# Shaping a minibinder for a DUF4467 protein

The target is a DUF4467 domain-containing protein from Chryseobacterium.

Target sequence: MRGIVVFIMAFQLLSCQGKNQEKENCSKENAYNKITQIPEVSKAVNTYKTDKHQIIFTVDEGDYKNKKYYIIKEEQEGEFSNSVWNIFYVDKSDCSVSYYDSVSGDLMSLSQWRSLGKKMKKKYGKN

Starting binder: MREIKEELYNKVKSIRESSAKAVEDKEERPLKSYAYNQLLPLLSIDELDDDIIEEIRMAVKILGDEEISDLYEKLIA

Computed backbone of the complex, before any changes:
Amino acid sequence: MRGIVVFIMAFQLLSCQGKNQEKENCSKENAYNKITQIPEVSKAVNTYKTDKHQIIFTVDEGDYKNKKYYIIKEEQEGEFSNSVWNIFYVDKSDCSVSYYDSVSGDLMSLSQWRSLGKKMKKKYGKN
Amino acid sequence: MREIKEELYNKVKSIRESSAKAVEDKEERPLKSYAYNQLLPLLSIDELDDDIIEEIRMAVKILGDEEISDLYEKLIA
Repeated sequence: MRGIVVFIMAFQLLSCQGKNQEKENCSKENAYNKITQIPEVSKAVNTYKTDKHQIIFTVDEGDYKNKKYYIIKEEQEGEFSNSVWNIFYVDKSDCSVSYYDSVSGDLMSLSQWRSLGKKMKKKYGKN
Repeated sequence: MREIKEELYNKVKSIRESSAKAVEDKEERPLKSYAYNQLLPLLSIDELDDDIIEEIRMAVKILGDEEISDLYEKLIA
């Protein structure tokens, strides 16, 4: 019995730019899914959602500084009124995600947004 | 203490709507905005457990507003 070992070159699935696929697939549904899959967002849903305090996501469209965005609000039904946890802007051209600071009207990166939460805990957290 | 919690909620809501005009400090504005954005949904929860109260406390400290701080102290008294 003759066995022949064929050398098979392994191809990396990462050789193509994944960003091209994200750009090509930046539909309203893809933007919504991208936001709901952010770990901090999904953690908040699991932590604060109750039968009385549903968390909902609304999707709108708008412009910011001559670019077109999906505008996604994370809202909580509350005892007094609906409250907004977060507002995200998803650039329609490349599906990149920004956090909207509703006080200043500025956009910031997710990394900047995450650092604000860490800074608050570092400054005044008990543990 | 639902009445105190509602008063605190309404005060935070009223200040948040006017605060964009007042903040010129590029280093402090994002952190205060973050704290405002956390407070409204936290205060809307019916029953405030210790973990939620801790999140509220941290945000109140960041804001440094005298009236909000006074209402917070009444809430937890």

Every structure here is computed, and every effect comes from comparing predicted interfaces rather than from measurement.

## 1. Gain, loss or no change from P41->Y/R57->N?

Prediction: A large loss. In binder helix 2, P41 rests on target S83 and W85; tyrosine keeps W85 but trades S83 for Q76. In helix 3, R57 hydrogen-bonds to the target's Y124 backbone and lies against K126, while the shorter asparagine holds neither. Either substitution could be responsible, and the starting design remains the parent.

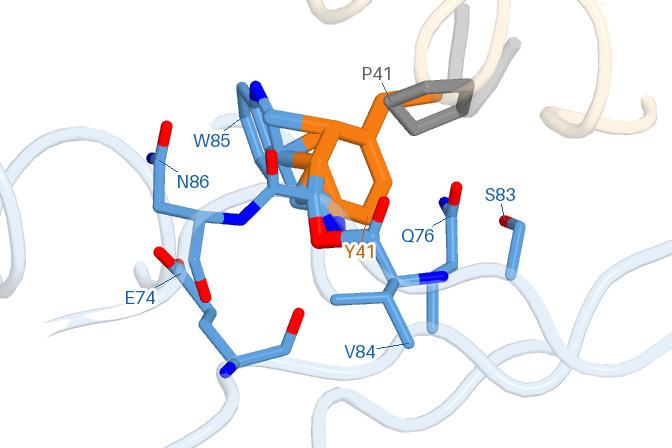
P41->Y near target Q76, S83 and W85, with the old side chain gray, the new one orange and target residues blue. Here and below, any dashes link polar atoms that lie close in one sampled model; the text goes by what most predictions agree on, which may be fewer bonds.

## 2. Would swapping the parent for the R2->E/E55->L variant improve our hit?

Prediction: No, it's a lateral change, so the parent stays. Reversing the charge at binder position 2 removes a salt bridge to target E79, and binder K5 and E6 also let go of the E79–F80 loop. Position 55 only grazes the target either way. These early helix 1 contacts seem dispensable.

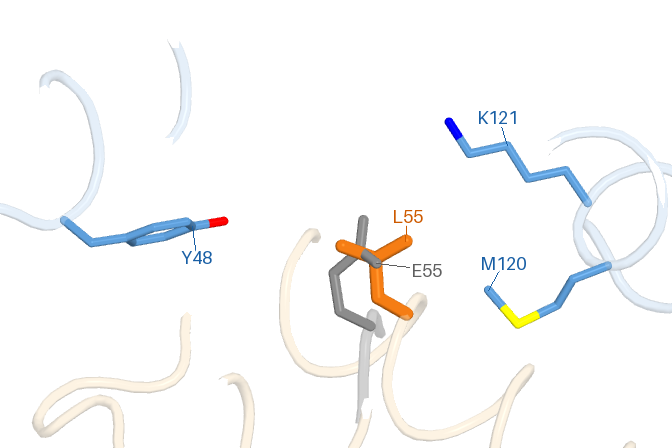
E55->L near target Y48, M120 and K121.

## 3. Will the target be bound less tightly after Y9->F/S44->N?

Prediction: Yes, far less tightly, with no reliable docking. Binder Y9 hydrogen-bonds to target S81 and S83, which phenylalanine's ring cannot do. Binder S44 nestles against target G78 and bonds to S83 and the E79 backbone; asparagine may crowd that spot.

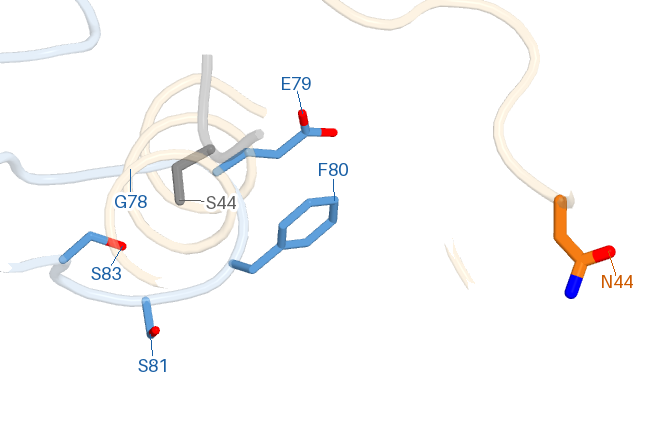
S44->N overlaid on the parent's pose, near target G78, E79 and S83.

## 4. Gain, loss or no change from L31->I/L43->F?

Prediction: A large loss. In helix 2, L31 sits against target L116 and K119, whereas isoleucine, branched closer to the backbone, only brushes L116 and Y124. Position 43 skims target F80 with either residue. Poorer packing at 31 is a plausible cause.

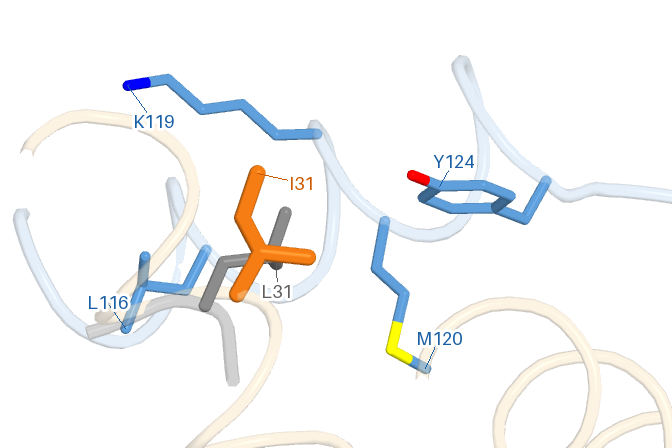
L31->I near target L116, K119 and Y124.

## 5. Would the M1->S/R57->K variant improve on the parent?

Prediction: No, a major setback, and the binder's placement becomes uncertain. Binder M1 has no lasting target contact. Lysine keeps the charge at 57 but lacks arginine's guanidinium group, which may matter for the bond to target Y124.

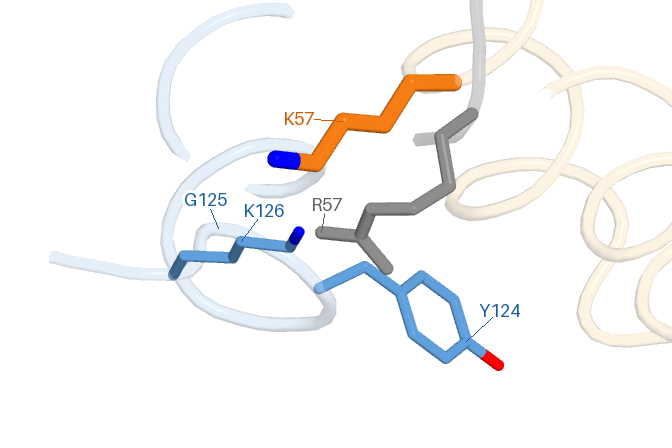
R57->K overlaid on the parent's pose, near target Y124 and K126.

## 6. Will the target be bound less tightly after R16->N/S33->G?

Prediction: Yes, much less tightly, and no dependable complex emerges. Binder R16, in helix 1, hydrogen-bonds to target S102, while S33 bonds to target D101 and touches V103. Asparagine has less reach, and glycine removes a side chain and may loosen helix 2.

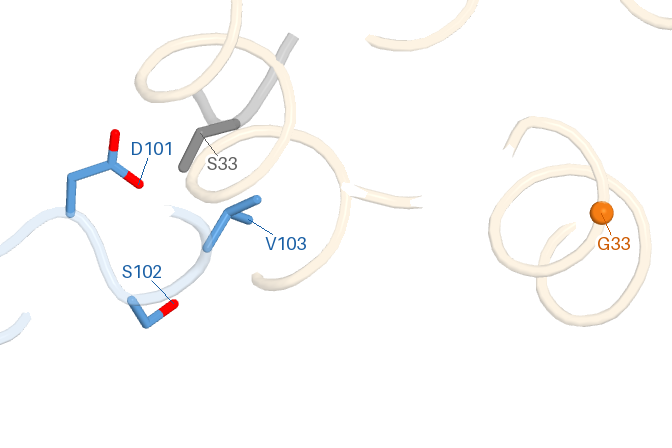
S33->G overlaid on the parent's pose, near target D101, S102 and V103.

## 7. Gain, loss or no change from E28->D/M58->A?

Prediction: A large loss, leaving the docking unresolved. Binder E28 makes no persistent contact, but M58, in helix 3, fits against target M120, K121, Y124 and G125. Alanine probably leaves that space unfilled.

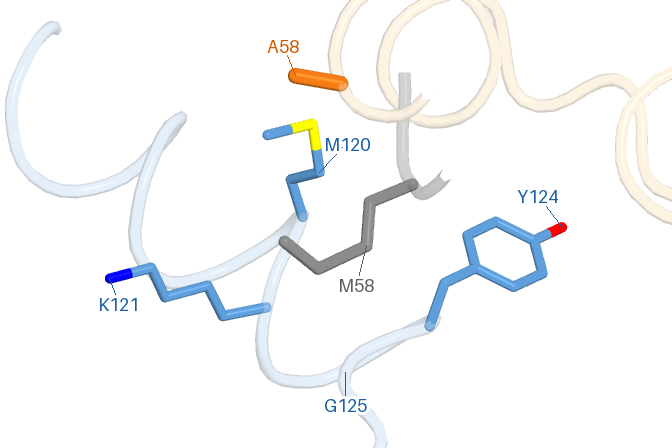
M58->A overlaid on the parent's pose, near target M120, K121, Y124 and G125.

## 8. Would swapping the parent for the Q38->Y/I76->V variant improve our hit?

Prediction: Yes, an improvement, and this variant becomes the parent. In helix 2, Q38 simply leans on target W85. Tyrosine packs against W85 and N86 and hydrogen-bonds to N86 and W113; a ring with a polar tip suits such aromatic and polar neighbors. Position 76, in helix 4, stays off the interface, so Y38 is the likelier contributor, though it is not tested alone.

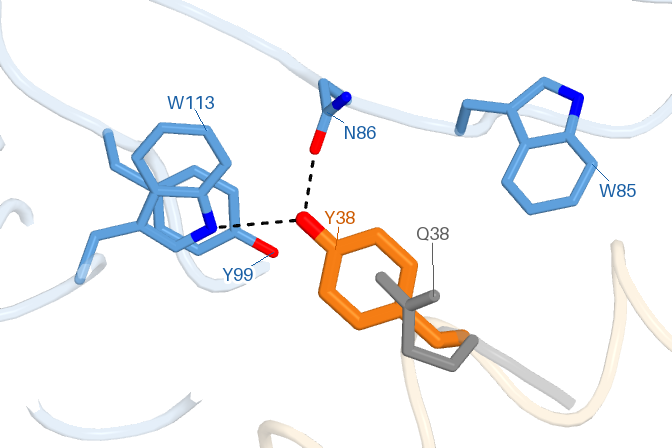
Q38->Y near target W85, N86 and W113.

## 9. Will the target be bound less tightly after S44->L/I45->F?

Prediction: Yes, far less tightly, with no convincing bound arrangement. Binder S44 hugs target G78 and E79, and I45, in the following loop, touches target Y48 and W85. Enlarging both may overfill a close fit.

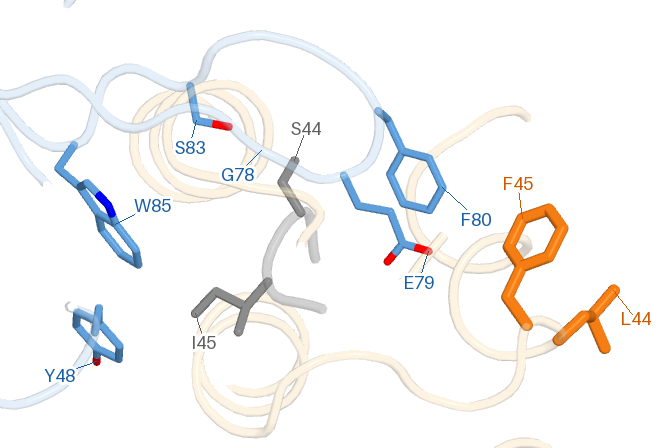
S44->L/I45->F overlaid on the parent's pose, near target Y48, G78, E79 and W85.

## 10. Gain, loss or no change from R16->Q/R57->Y?

Prediction: A loss. Glutamine at 16 settles against target V103, which arginine only grazes, and binder D51 gains a salt bridge to target K126. Tyrosine at 57, however, gives up the bond to the target's Y124 backbone, possibly outweighing both.

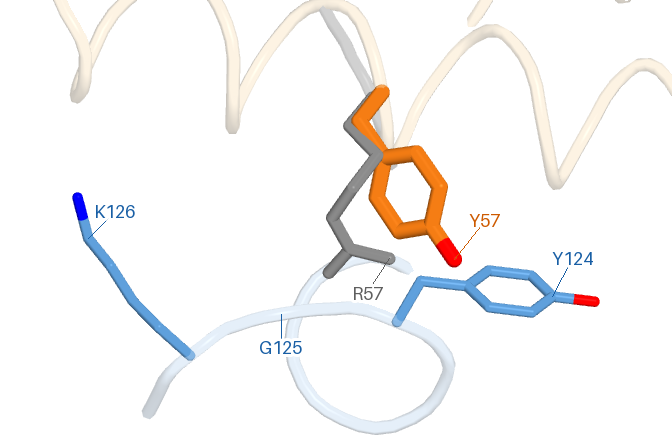
R57->Y near target Y124, G125 and K126.

## 11. Would the L40->I/M58->K variant improve on the parent?

Prediction: No, a major setback, without a trustworthy binding mode. Binder L40 only skims target S83. Lysine at 58 would bring positive charge to target M120 and Y124, close to K121, a site that seems to prefer methionine's nonpolar chain.

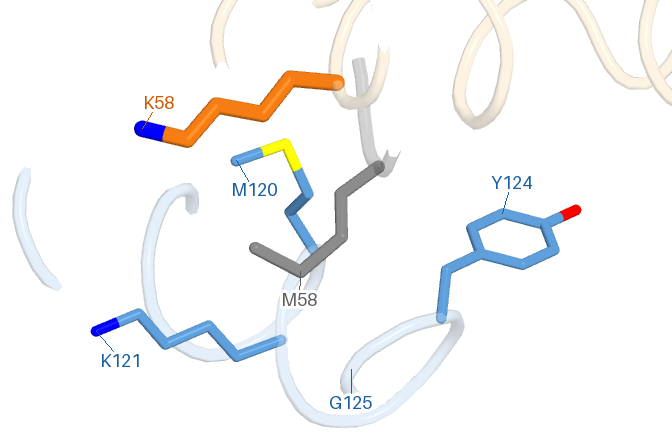
M58->K overlaid on the parent's pose, near target M120, K121 and Y124.

## 12. Will the target be bound less tightly after P41->H/R57->D?

Prediction: Yes, much less tightly, and the docking is unreliable. Histidine replaces a compact proline against target W85. Aspartate at 57 could in principle attract target K126, but it cannot donate arginine's hydrogen bond to the target's Y124 backbone.

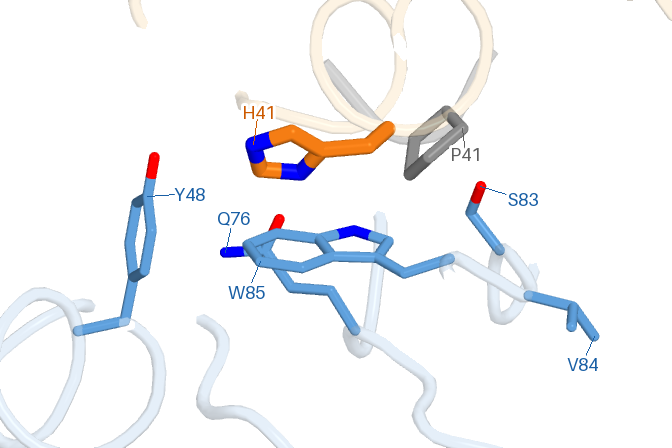
P41->H near target Q76, S83 and W85.

## 13. Gain, loss or no change from L43->R/E55->I?

Prediction: A large loss, with no clear placement. Binder L43 and E55 are both marginal to the interface, so their contacts do not explain it. Damage to the binder's own fold is one possibility.

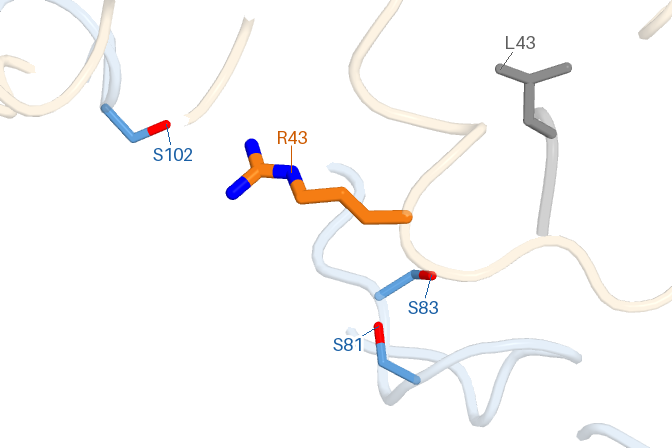
L43->R overlaid on the parent's pose, near target S81, S83 and S102.

## 14. Would swapping the parent for the Y38->F/L40->R variant improve our hit?

Prediction: No, a severe setback, and the complex becomes doubtful. Phenylalanine lacks the hydroxyl that binder Y38 offers target N86 and W113. Arginine also puts a charge at the largely noncontacting position 40, so the hydroxyl cannot be singled out.

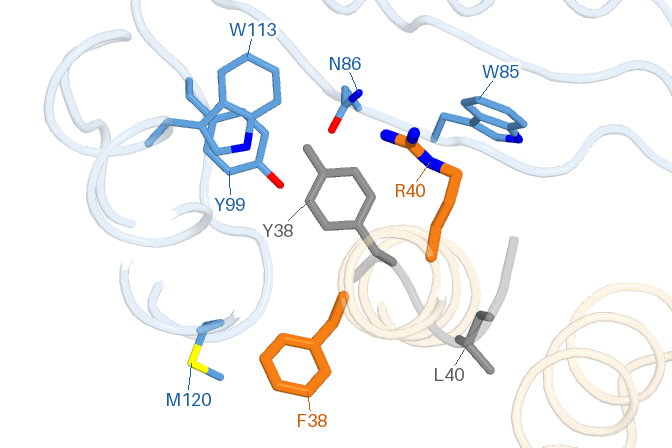
Y38->F/L40->R near target W85, N86 and W113.

## 15. Will the target be bound less tightly after E6->K/K21->F?

Prediction: No, more tightly, and this variant is the new parent. Position 6 touches target F80 with either residue, though lysine may better suit the acidic target E79 nearby. In a binder loop, K21 holds nothing, while phenylalanine packs against target V103. Binder Y36 joins it, and R16 bonds to the target's S102 backbone. Covering the nonpolar valine plausibly helps, but the two substitutions are not separated.

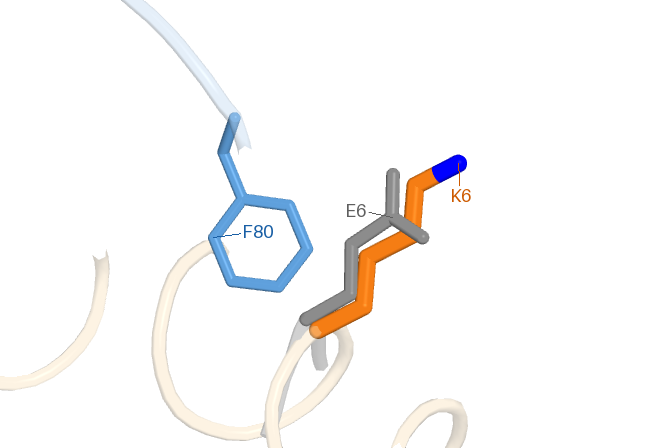
E6->K beside target F80.

## 16. Gain, loss or no change from P41->G/K61->E?

Prediction: A loss. Glycine at 41 barely reaches target W85, and glutamate abandons the contact that K61, in helix 3, makes with target Y124. Each change leaves an aromatic ring less covered, which may explain the decline.

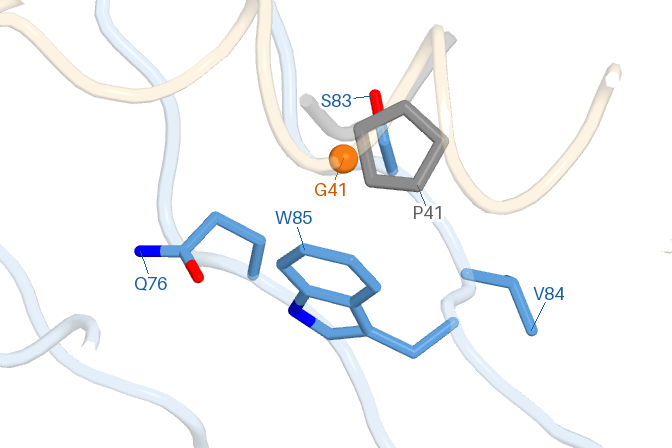
P41->G near target Q76, S83 and W85.

## 17. Would the L31->A/E54->D variant improve on the parent?

Prediction: No, a major setback. Alanine at 31 keeps target M120 but loses L116 and K119, and binder Y34 slips off target W113. Position 54, in helix 3, still touches target K126. As in variant 4, leucine's fit at 31 appears important.

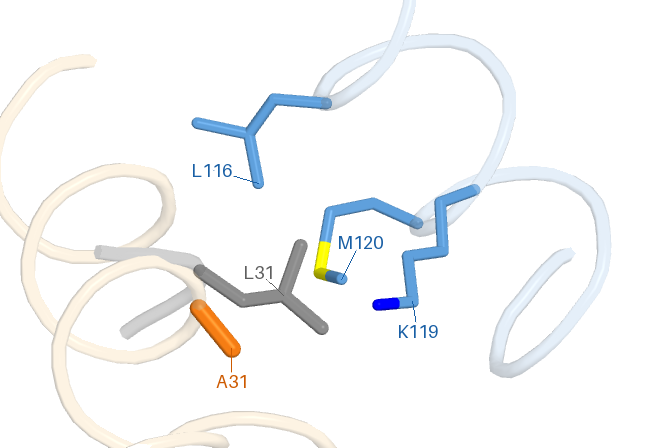
L31->A near target L116, K119 and M120.

## 18. Will the target be bound less tightly after S44->Y/I52->Y?

Prediction: Yes, far less tightly. Tyrosine at 44 reaches target Q76 and S81 but forfeits the backbone pairing with E79. Position 52, in helix 3, shifts from target Y48 to T47. The new contacts apparently cannot replace the original close fit.

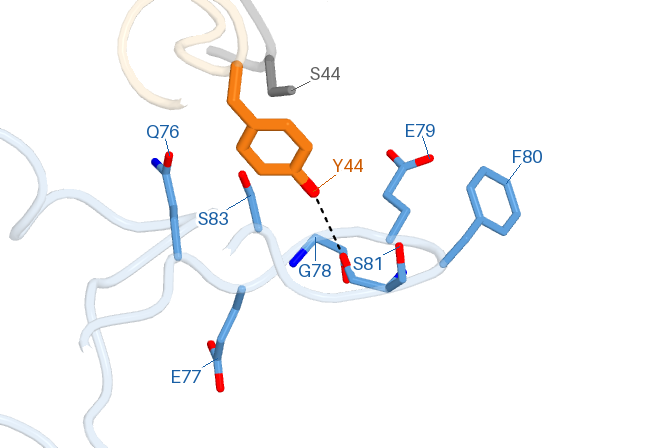
S44->Y near target Q76, G78, E79 and S81.

## 19. Gain, loss or no change from E28->R/S33->F?

Prediction: A large loss. Position 28 remains out of contact. Phenylalanine at 33 spreads from target V103 to D101 and S104, while binder Y36 loses V103. The ring may displace useful packing, though the contacts hardly explain so large a drop.

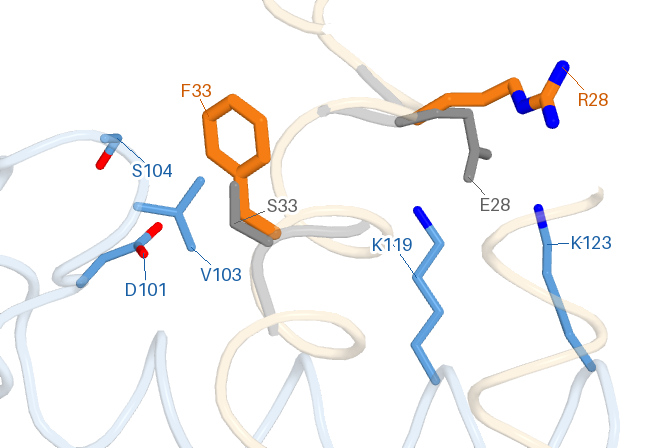
E28->R/S33->F near target D101, V103, S104 and K119.

## What this target wants

The best design is variant 15, carrying E6->K/K21->F/Q38->Y/I76->V. It is predicted to bind far better than the start, with a confidently modelled interface.

Final binder: MREIKKELYNKVKSIRESSAFAVEDKEERPLKSYAYNYLLPLLSIDELDDDIIEEIRMAVKILGDEEISDLYEKLVA

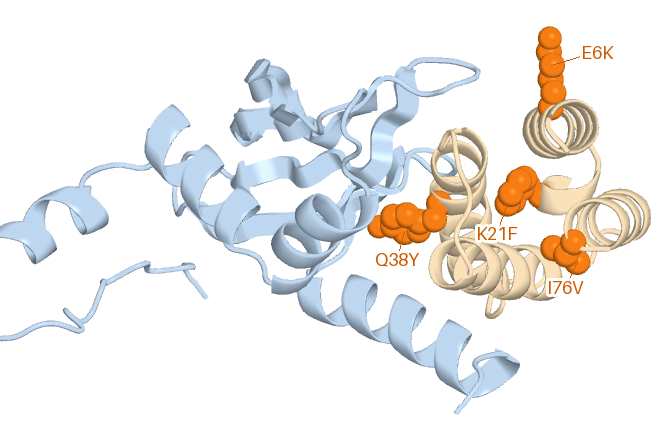
The final complex, with the target pale blue, the binder pale orange and substituted side chains as orange spheres.

Substitutions come in pairs throughout, so individual preferences are inferences. The predictions favor an interface centered on binder helix 2: tyrosine at 38 for target W85, N86 and W113, compact proline at 41 against W85, and leucine at 31 beside Y34 on the target's L116–M120 surface.

In helix 3, they favor nonpolar methionine at 58, with arginine at 57 and lysine at 61 reaching target Y124. Around target V103, they favor aromatic cover from binder F21 and Y36, with small serine at 33. Serine also suits 44, where the two backbones pair.

The predictions argue against bulk at binder positions 33, 41 and 44, against trimming 31 or 58, against charge at 58, and against replacing R57. Binder L40 and L43 also look worth keeping despite their slight contacts, whereas the salt bridges to target E79 appear optional.